Side-chain swaps in a minibinder against a bacterial phasin domain-containing protein

The target is a bacterial phasin domain-containing protein: MEIQQITKQMIGFRRMMFNNTCNAFNVIQDNSTSMMNGFLKQFPWITEDARKPLNDSMTFFKHTGNNYQKIVDEGYNYLEKMTDTK

The starting minibinder is: SKAKEILKEALKELREQKEEALRALGFDDDEVDEQMKFIDKIIDAYAKIIDSIPDNEESIEIILKFLDELEFNLNAYVLSAAIEKKKKKQ

Structure prediction before any mutation:
């Protein structure tokens, strides 16, 4: 097996592992959001001036993580292009 | 309580570390101030929650787990903001 073929297979494997890790983290974030909201229900005296920034940040952090995944995936596109072109 | 004071100290350190990270990534004072408006809202929300929860081990441990996740998310946010800043300089 040539070095180019081995390199291409390794890039694809790492790309798949990265995307699987990102998908797992998205599930963890969704579970954390649910857990925080359930936890805060026990303290109804905590007002909107704490609840809203937390909920907004959880949504924004999920979007930030998705954007990061997109940037890294673009890096993998570039690497795969390099292994296809001579 | 001592546990709550430890949590508030962790929040203070988290704030300082992210502010310092923004400066290390090339943000000037005005840019850091703008980014810290968002971060400080979250920090203030956590401080209010810490003041309001019962001082028992279960509640403290739940908040600790959320602070660990907050640290990770703020690192991703700061890096994403730095990348976006670099793209706008084009």

All structures and outcomes here are computed predictions, and none has been confirmed by experiment.

Candidate 1. After I49->E, the binder is predicted to lose affinity relative to the parent sequence, the best design so far. I49, in binder helix 2, lies against target L40, I46, A50 and L54, whereas the variant cannot be placed reliably. Burying a carboxylate among these nonpolar groups is probably costly.

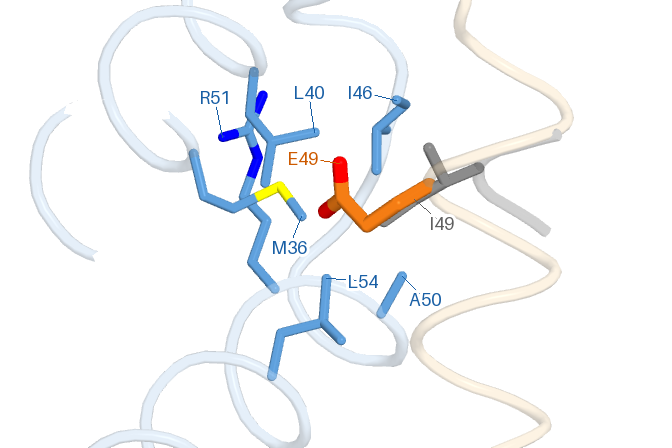
I49->E is overlaid on the parent pose, with the old side chain gray, the new one orange, and target residues including L40, I46, A50 and L54 blue. These views use one predicted model apiece and draw its polar contacts as dashes; the discussion ignores those that don't recur across predictions.

Candidate 2. The predicted consequence of L70->I is weakened binding. L70, in binder helix 3, rests on target F61, and the swap leaves the binding geometry uncertain. Both side chains are hydrophobic, so branching nearer the backbone may spoil the fit.

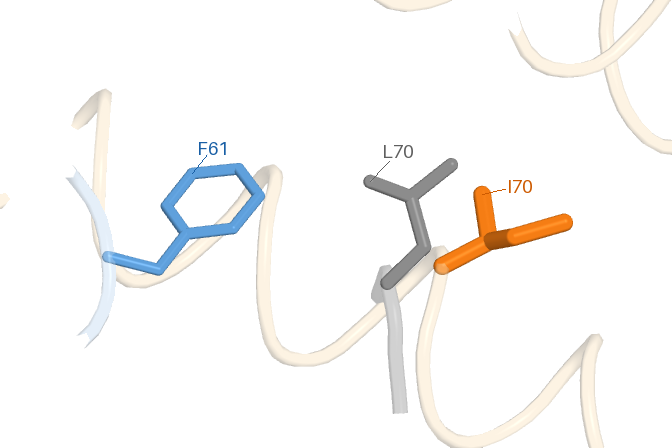
L70->I is overlaid on the parent pose beside target F61.

Candidate 3. F38->A/K41->R/A45->I/Y77->F is computed to be unfavorable for binding. In the parent sequence, F38 meets target F60 and F61, K41 grazes P53, A45 meets A50, P53 and L54, and Y77 meets F60. No dependable complex emerges. Lost aromatic surface at 38 or crowding at 45 could contribute, but neither swap is isolated.

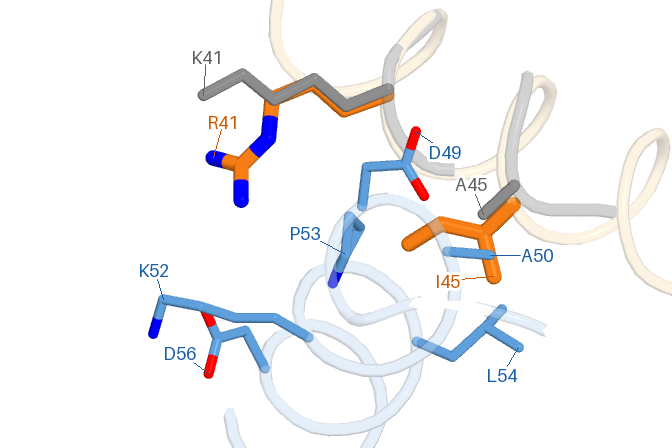
A45->I and K41->R are overlaid on the parent pose near target A50, P53 and L54.

Candidate 4. After I42->L, the binder is expected to show lower affinity than the parent sequence. I42, in helix 2, contacts target S57 and F61; with leucine, the binder's placement is unresolved. This site may require the particular shape of isoleucine.

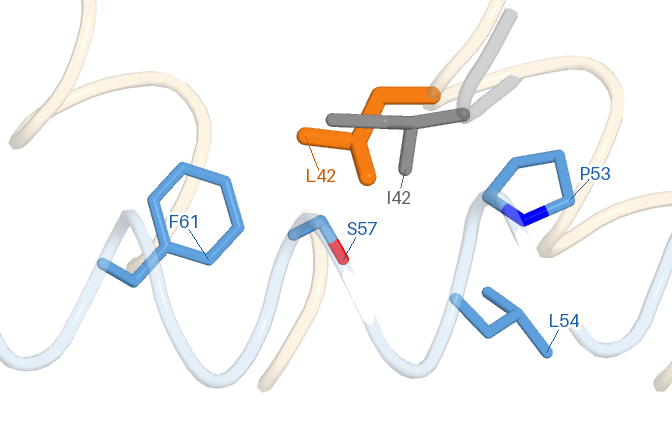
I42->L is overlaid on the parent pose near target S57 and F61.

Candidate 5. The modelled consequence of S80->T is preserved binding. Threonine turns a marginal contact between binder helix 3 and target T64 into a closer one, and binder N73 picks up target F25. These additions bring no evident benefit, and the parent sequence stays.

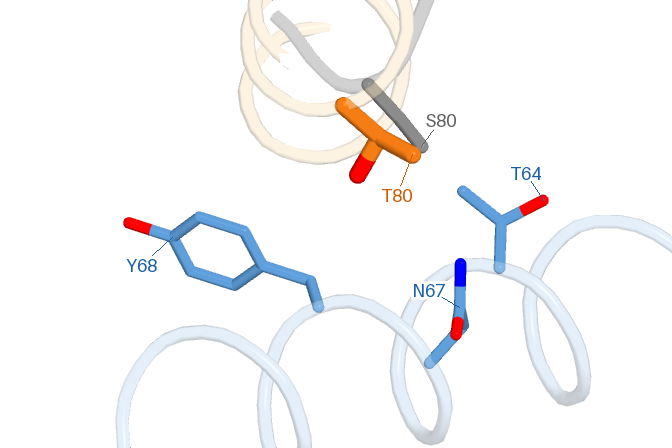
S80->T is shown with target T64, N67 and Y68.

Candidate 6. I53->D is predicted to be unfavorable for binding. I53, in the loop between binder helices 2 and 3, covers target F39 and F43, and the variant has no trustworthy pose. A short, charged side chain is probably a poor partner for these rings.

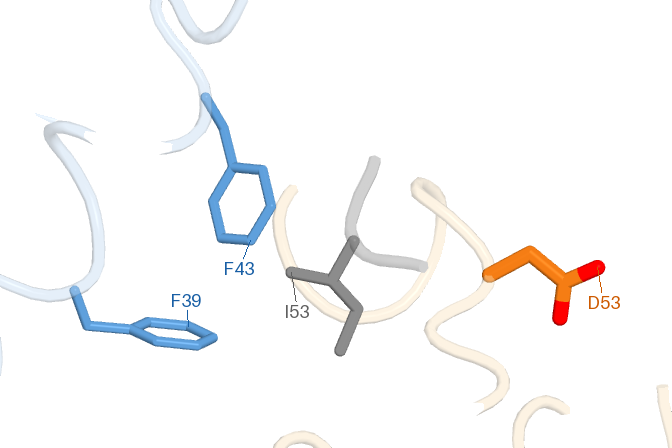
I53->D is overlaid on the parent pose beside target F39 and F43.

Candidate 7. After P54->F, the binder is expected to roughly match the parent sequence in affinity. The loop proline touches target F43, and phenylalanine reaches W45 as well. The wider contact yields no clear advantage and is not retained.

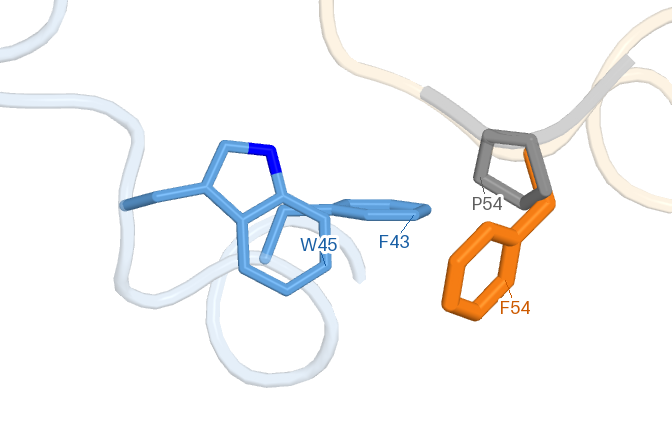
P54->F is shown with target F43 and W45.

Candidate 8. The computed consequence of K48->A is weakened binding. K48, in helix 2, only brushes target D49 and A50, yet the variant has no reliable placement. Such light contact does not explain the loss, although attraction between lysine and the acidic D49 may matter.

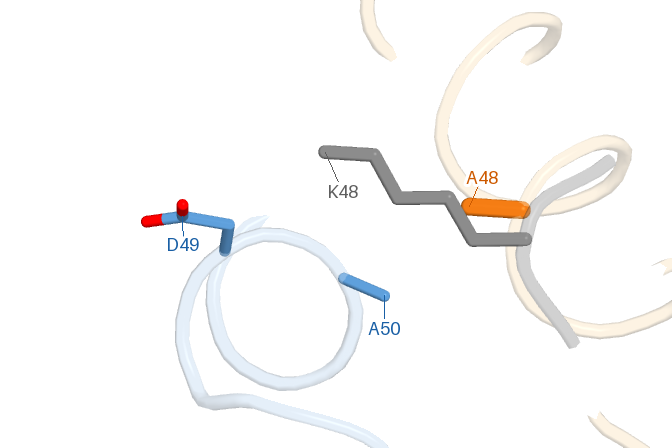
K48->A is shown with target D49 and A50.

Candidate 9. S52->L is predicted to be favorable for binding. At the end of helix 2, serine contacts target I46 and makes a backbone hydrogen bond to W45. Leucine keeps both and also leans on W45, as binder P54 now does. Better nonpolar cover of the tryptophan plausibly explains the gain, and the swap enters the parent sequence.

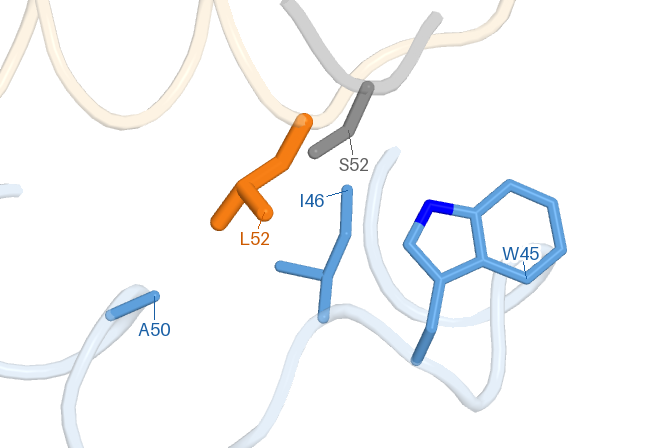
S52->L is shown with target W45, I46 and A50.

Candidate 10. After I49->L, predicted affinity is on a par with that of the parent sequence. Leucine keeps target L54 and trades L40 and A50 for M36. Given the glutamate result, this site seems to need hydrophobicity while allowing some change of shape. I49 stays.

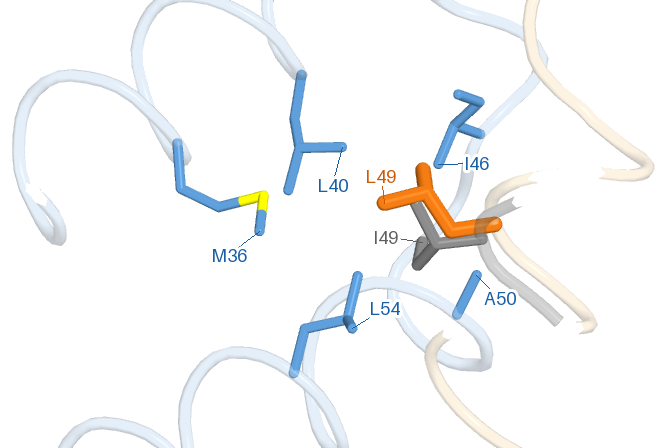
I49->L is shown with target M36, L40, A50 and L54.

Candidate 11. The predicted consequence of A76->I is strengthened binding. Alanine, in helix 3, has no consistent partner, whereas isoleucine reaches target Y68. The larger side chain probably extends the hydrophobic interface onto that ring, and it is carried forward.

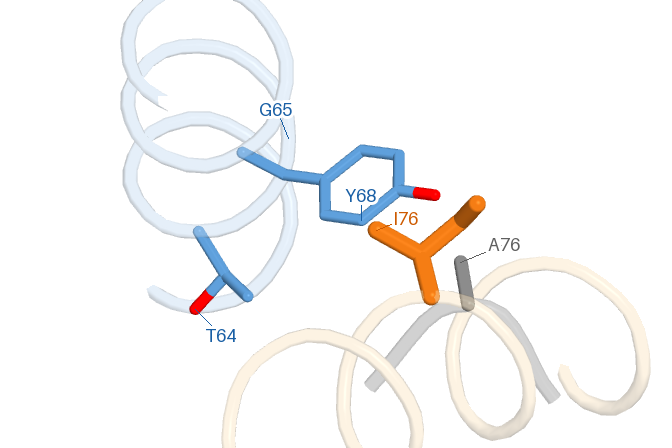
A76->I is shown with target T64, G65 and Y68.

Candidate 12. Y46->L/K48->F/P54->K/F66->W is modelled as strongly unfavorable for binding. In the parent sequence, Y46 contacts target L54, K48 contacts A50, P54 contacts F43 and W45, and F66 contacts S32, M35 and M36. The variant cannot be positioned with confidence. Bulk at 66 or charge at 54 may interfere, but the effects cannot be separated.

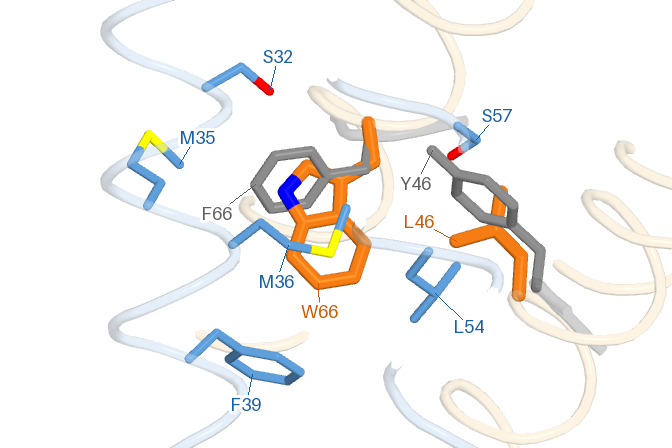
F66->W and Y46->L are shown with target S32, M35, M36 and L54.

Candidate 13. After L52->Y, the binder is predicted to show a large loss in affinity relative to the parent sequence. Tyrosine still touches target W45 and I46, but the backbone hydrogen bond disappears. Binder P54 also loses target W45, and binder A45 loses target P53. A new salt bridge from binder K48 to target D49 and a contact from binder I49 to target L54 do not compensate. The ring may be too bulky for this corner.

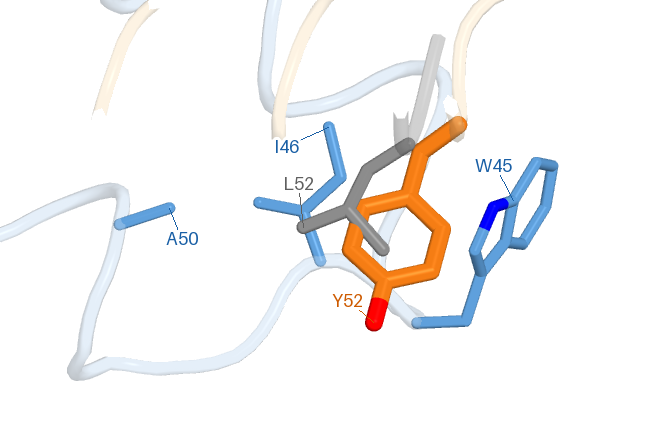
L52->Y is shown with target W45, I46 and A50.

Candidate 14. The expected consequence of S80->P is weakened binding. Serine skims target T64 and Y68, while proline holds no stable contact. Binder I76 and I83 both lose target Y68, and binder N73 loses its hydrogen bond to target Q29. Proline lacks a backbone NH and probably distorts helix 3.

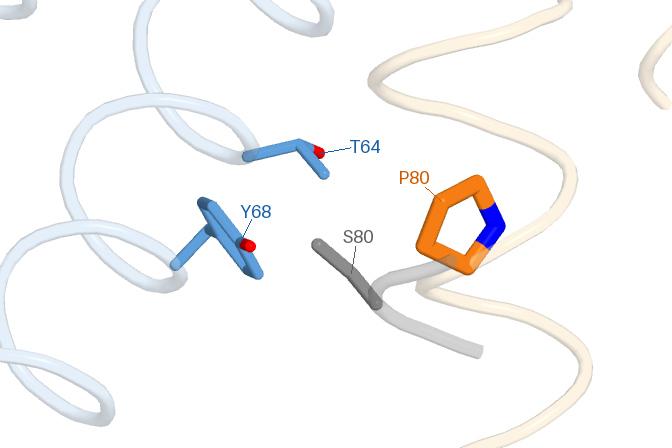
S80->P is shown with target T64 and Y68.

Candidate 15. I62->V is computed to be neutral for binding. Valine maintains the helix 3 contact with target F39, while binder I49 gains target L54 and binder K48 loses target A50. The extra carbon of isoleucine appears dispensable, but the parent sequence is unchanged.

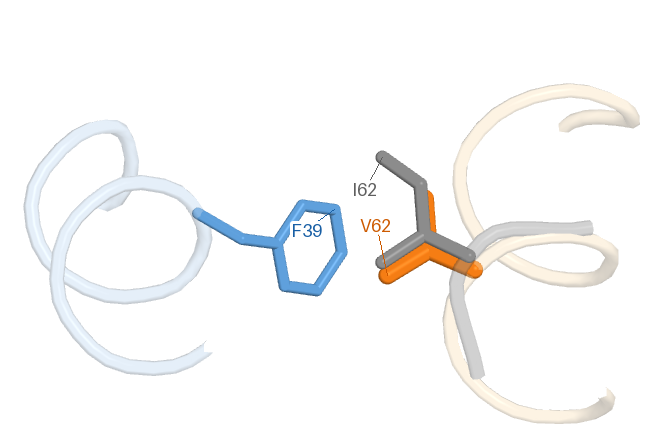
I62->V is shown with target F39.

Candidate 16. After A45->L/K48->R/P54->N/F72->I, predicted affinity falls far below that of the parent sequence. Beforehand, binder A45 meets target P53, K48 meets A50, P54 meets F43 and W45, and F72 meets F25; afterwards, no credible pose is found. Crowding at 45 or polarity at 54 would be consistent with candidates 3 and 12, though neither is tested alone.

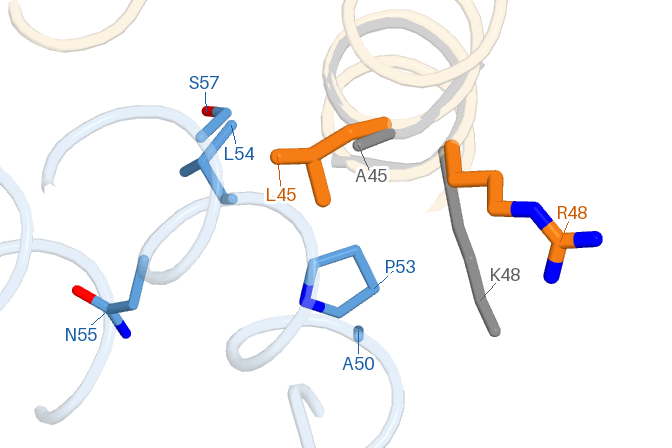
A45->L and K48->R are overlaid on the parent pose near target A50, P53 and L54.

Candidate 17. The modelled consequence of F66->H is preserved binding. In helix 3, histidine keeps target S32 and M36, gives up M35 and adds a hydrogen bond to S32. Binder I63 and E69 gain target M36 and Q29, respectively. The new interactions may offset the lost one, and the swap is not adopted.

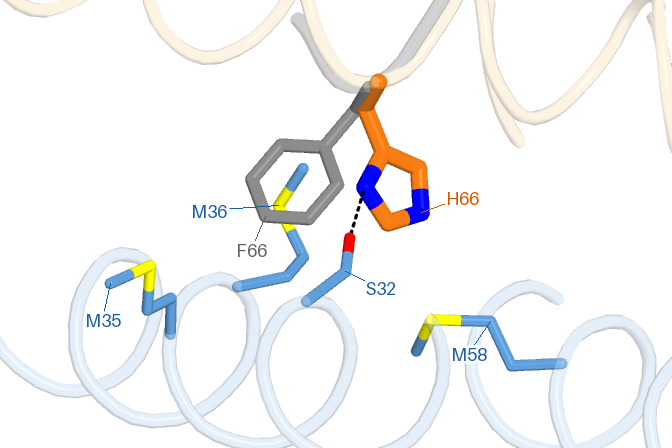
F66->H is shown with target S32, M35 and M36.

Candidate 18. F72->I is predicted to be favorable for binding. Isoleucine retains the helix 3 contact with target F25, which binder I76 now also reaches, perhaps because the smaller neighbor makes room. The swap joins the parent sequence. Its presence in candidate 16 shows how a group can mask a useful change.

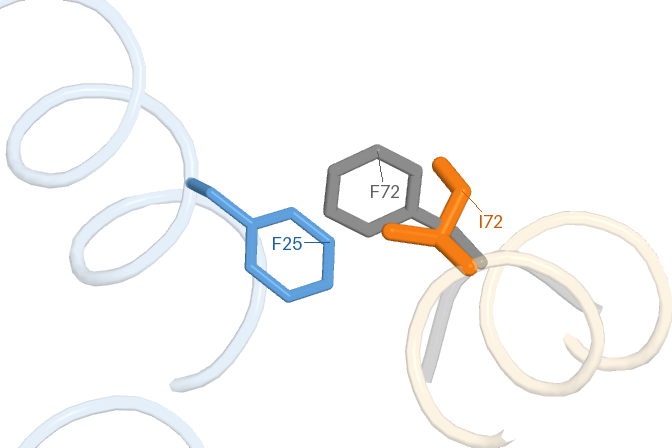
F72->I is shown with target F25.

Candidate 19. After K48->R/F66->N/L79->D/S80->T, the binder is expected to gain affinity over the parent sequence. R48 keeps target A50 and adds D49, hydrogen bonding to its backbone. N66 retains only target M36, which binder I62 and I63 now also touch. D79 meets target Y68 more lightly than leucine does, and T80 adds target N67 and I71 to the faint contacts of serine. Binder E69 loses target F25, and binder I83 loses target Y68. The hydrogen bond and the cover over M36 may help, but no single swap can take the credit. All four are kept.

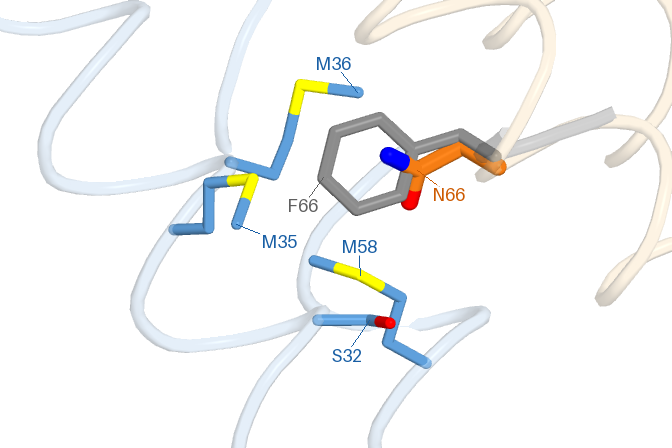
F66->N is shown with target S32, M35, M36 and M58.

The best design overall is candidate 19, which carries K48->R/S52->L/F66->N/F72->I/A76->I/L79->D/S80->T. Its interface is modelled with confidence, and it is predicted to bind far better than the starting design.

Its sequence is: SKAKEILKEALKELREQKEEALRALGFDDDEVDEQMKFIDKIIDAYARIIDLIPDNEESIEIILKNLDELEINLNIYVDTAAIEKKKKKQ

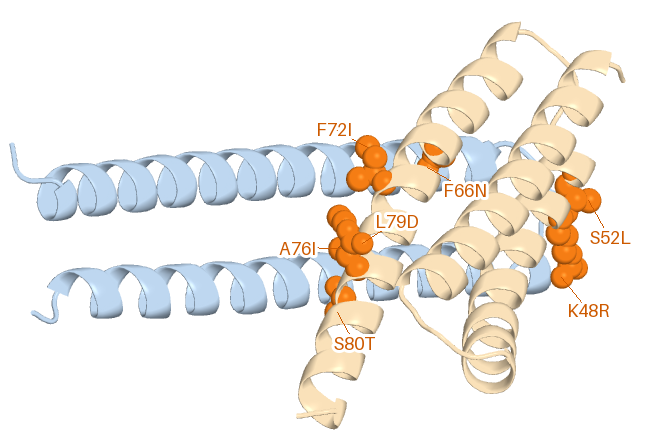
The final complex shows the target in pale blue and the binder in pale orange, with side chains that differ from the start as orange spheres.

For this target, the predictions favor a largely hydrophobic face built from two helices and their connecting loop. In helix 2 and the loop, they favor isoleucine at 42 against target F61, isoleucine or leucine at 49 against L54, leucine at 52 against W45 and I46, and isoleucine at 53 against F39. In helix 3, they favor leucine at 70 against target F61, and isoleucines at 72 and 76 against F25 and Y68. Hydrogen bonds accompany this face, from binder R48, L52, E69 and N73 to target D49, W45, S32 and Q29, respectively. Binder position 48 appears to prefer a long, basic side chain, while 62 tolerates valine and 66 accepts smaller polar residues.

The predictions disfavor acidic residues at binder positions 49 and 53, alanine at 48, tyrosine at 52, proline at 80, and even the exchange of leucine and isoleucine at 42 or 70. Less certainly, since the evidence comes from grouped swaps, they favor keeping 45 small and 54 nonpolar.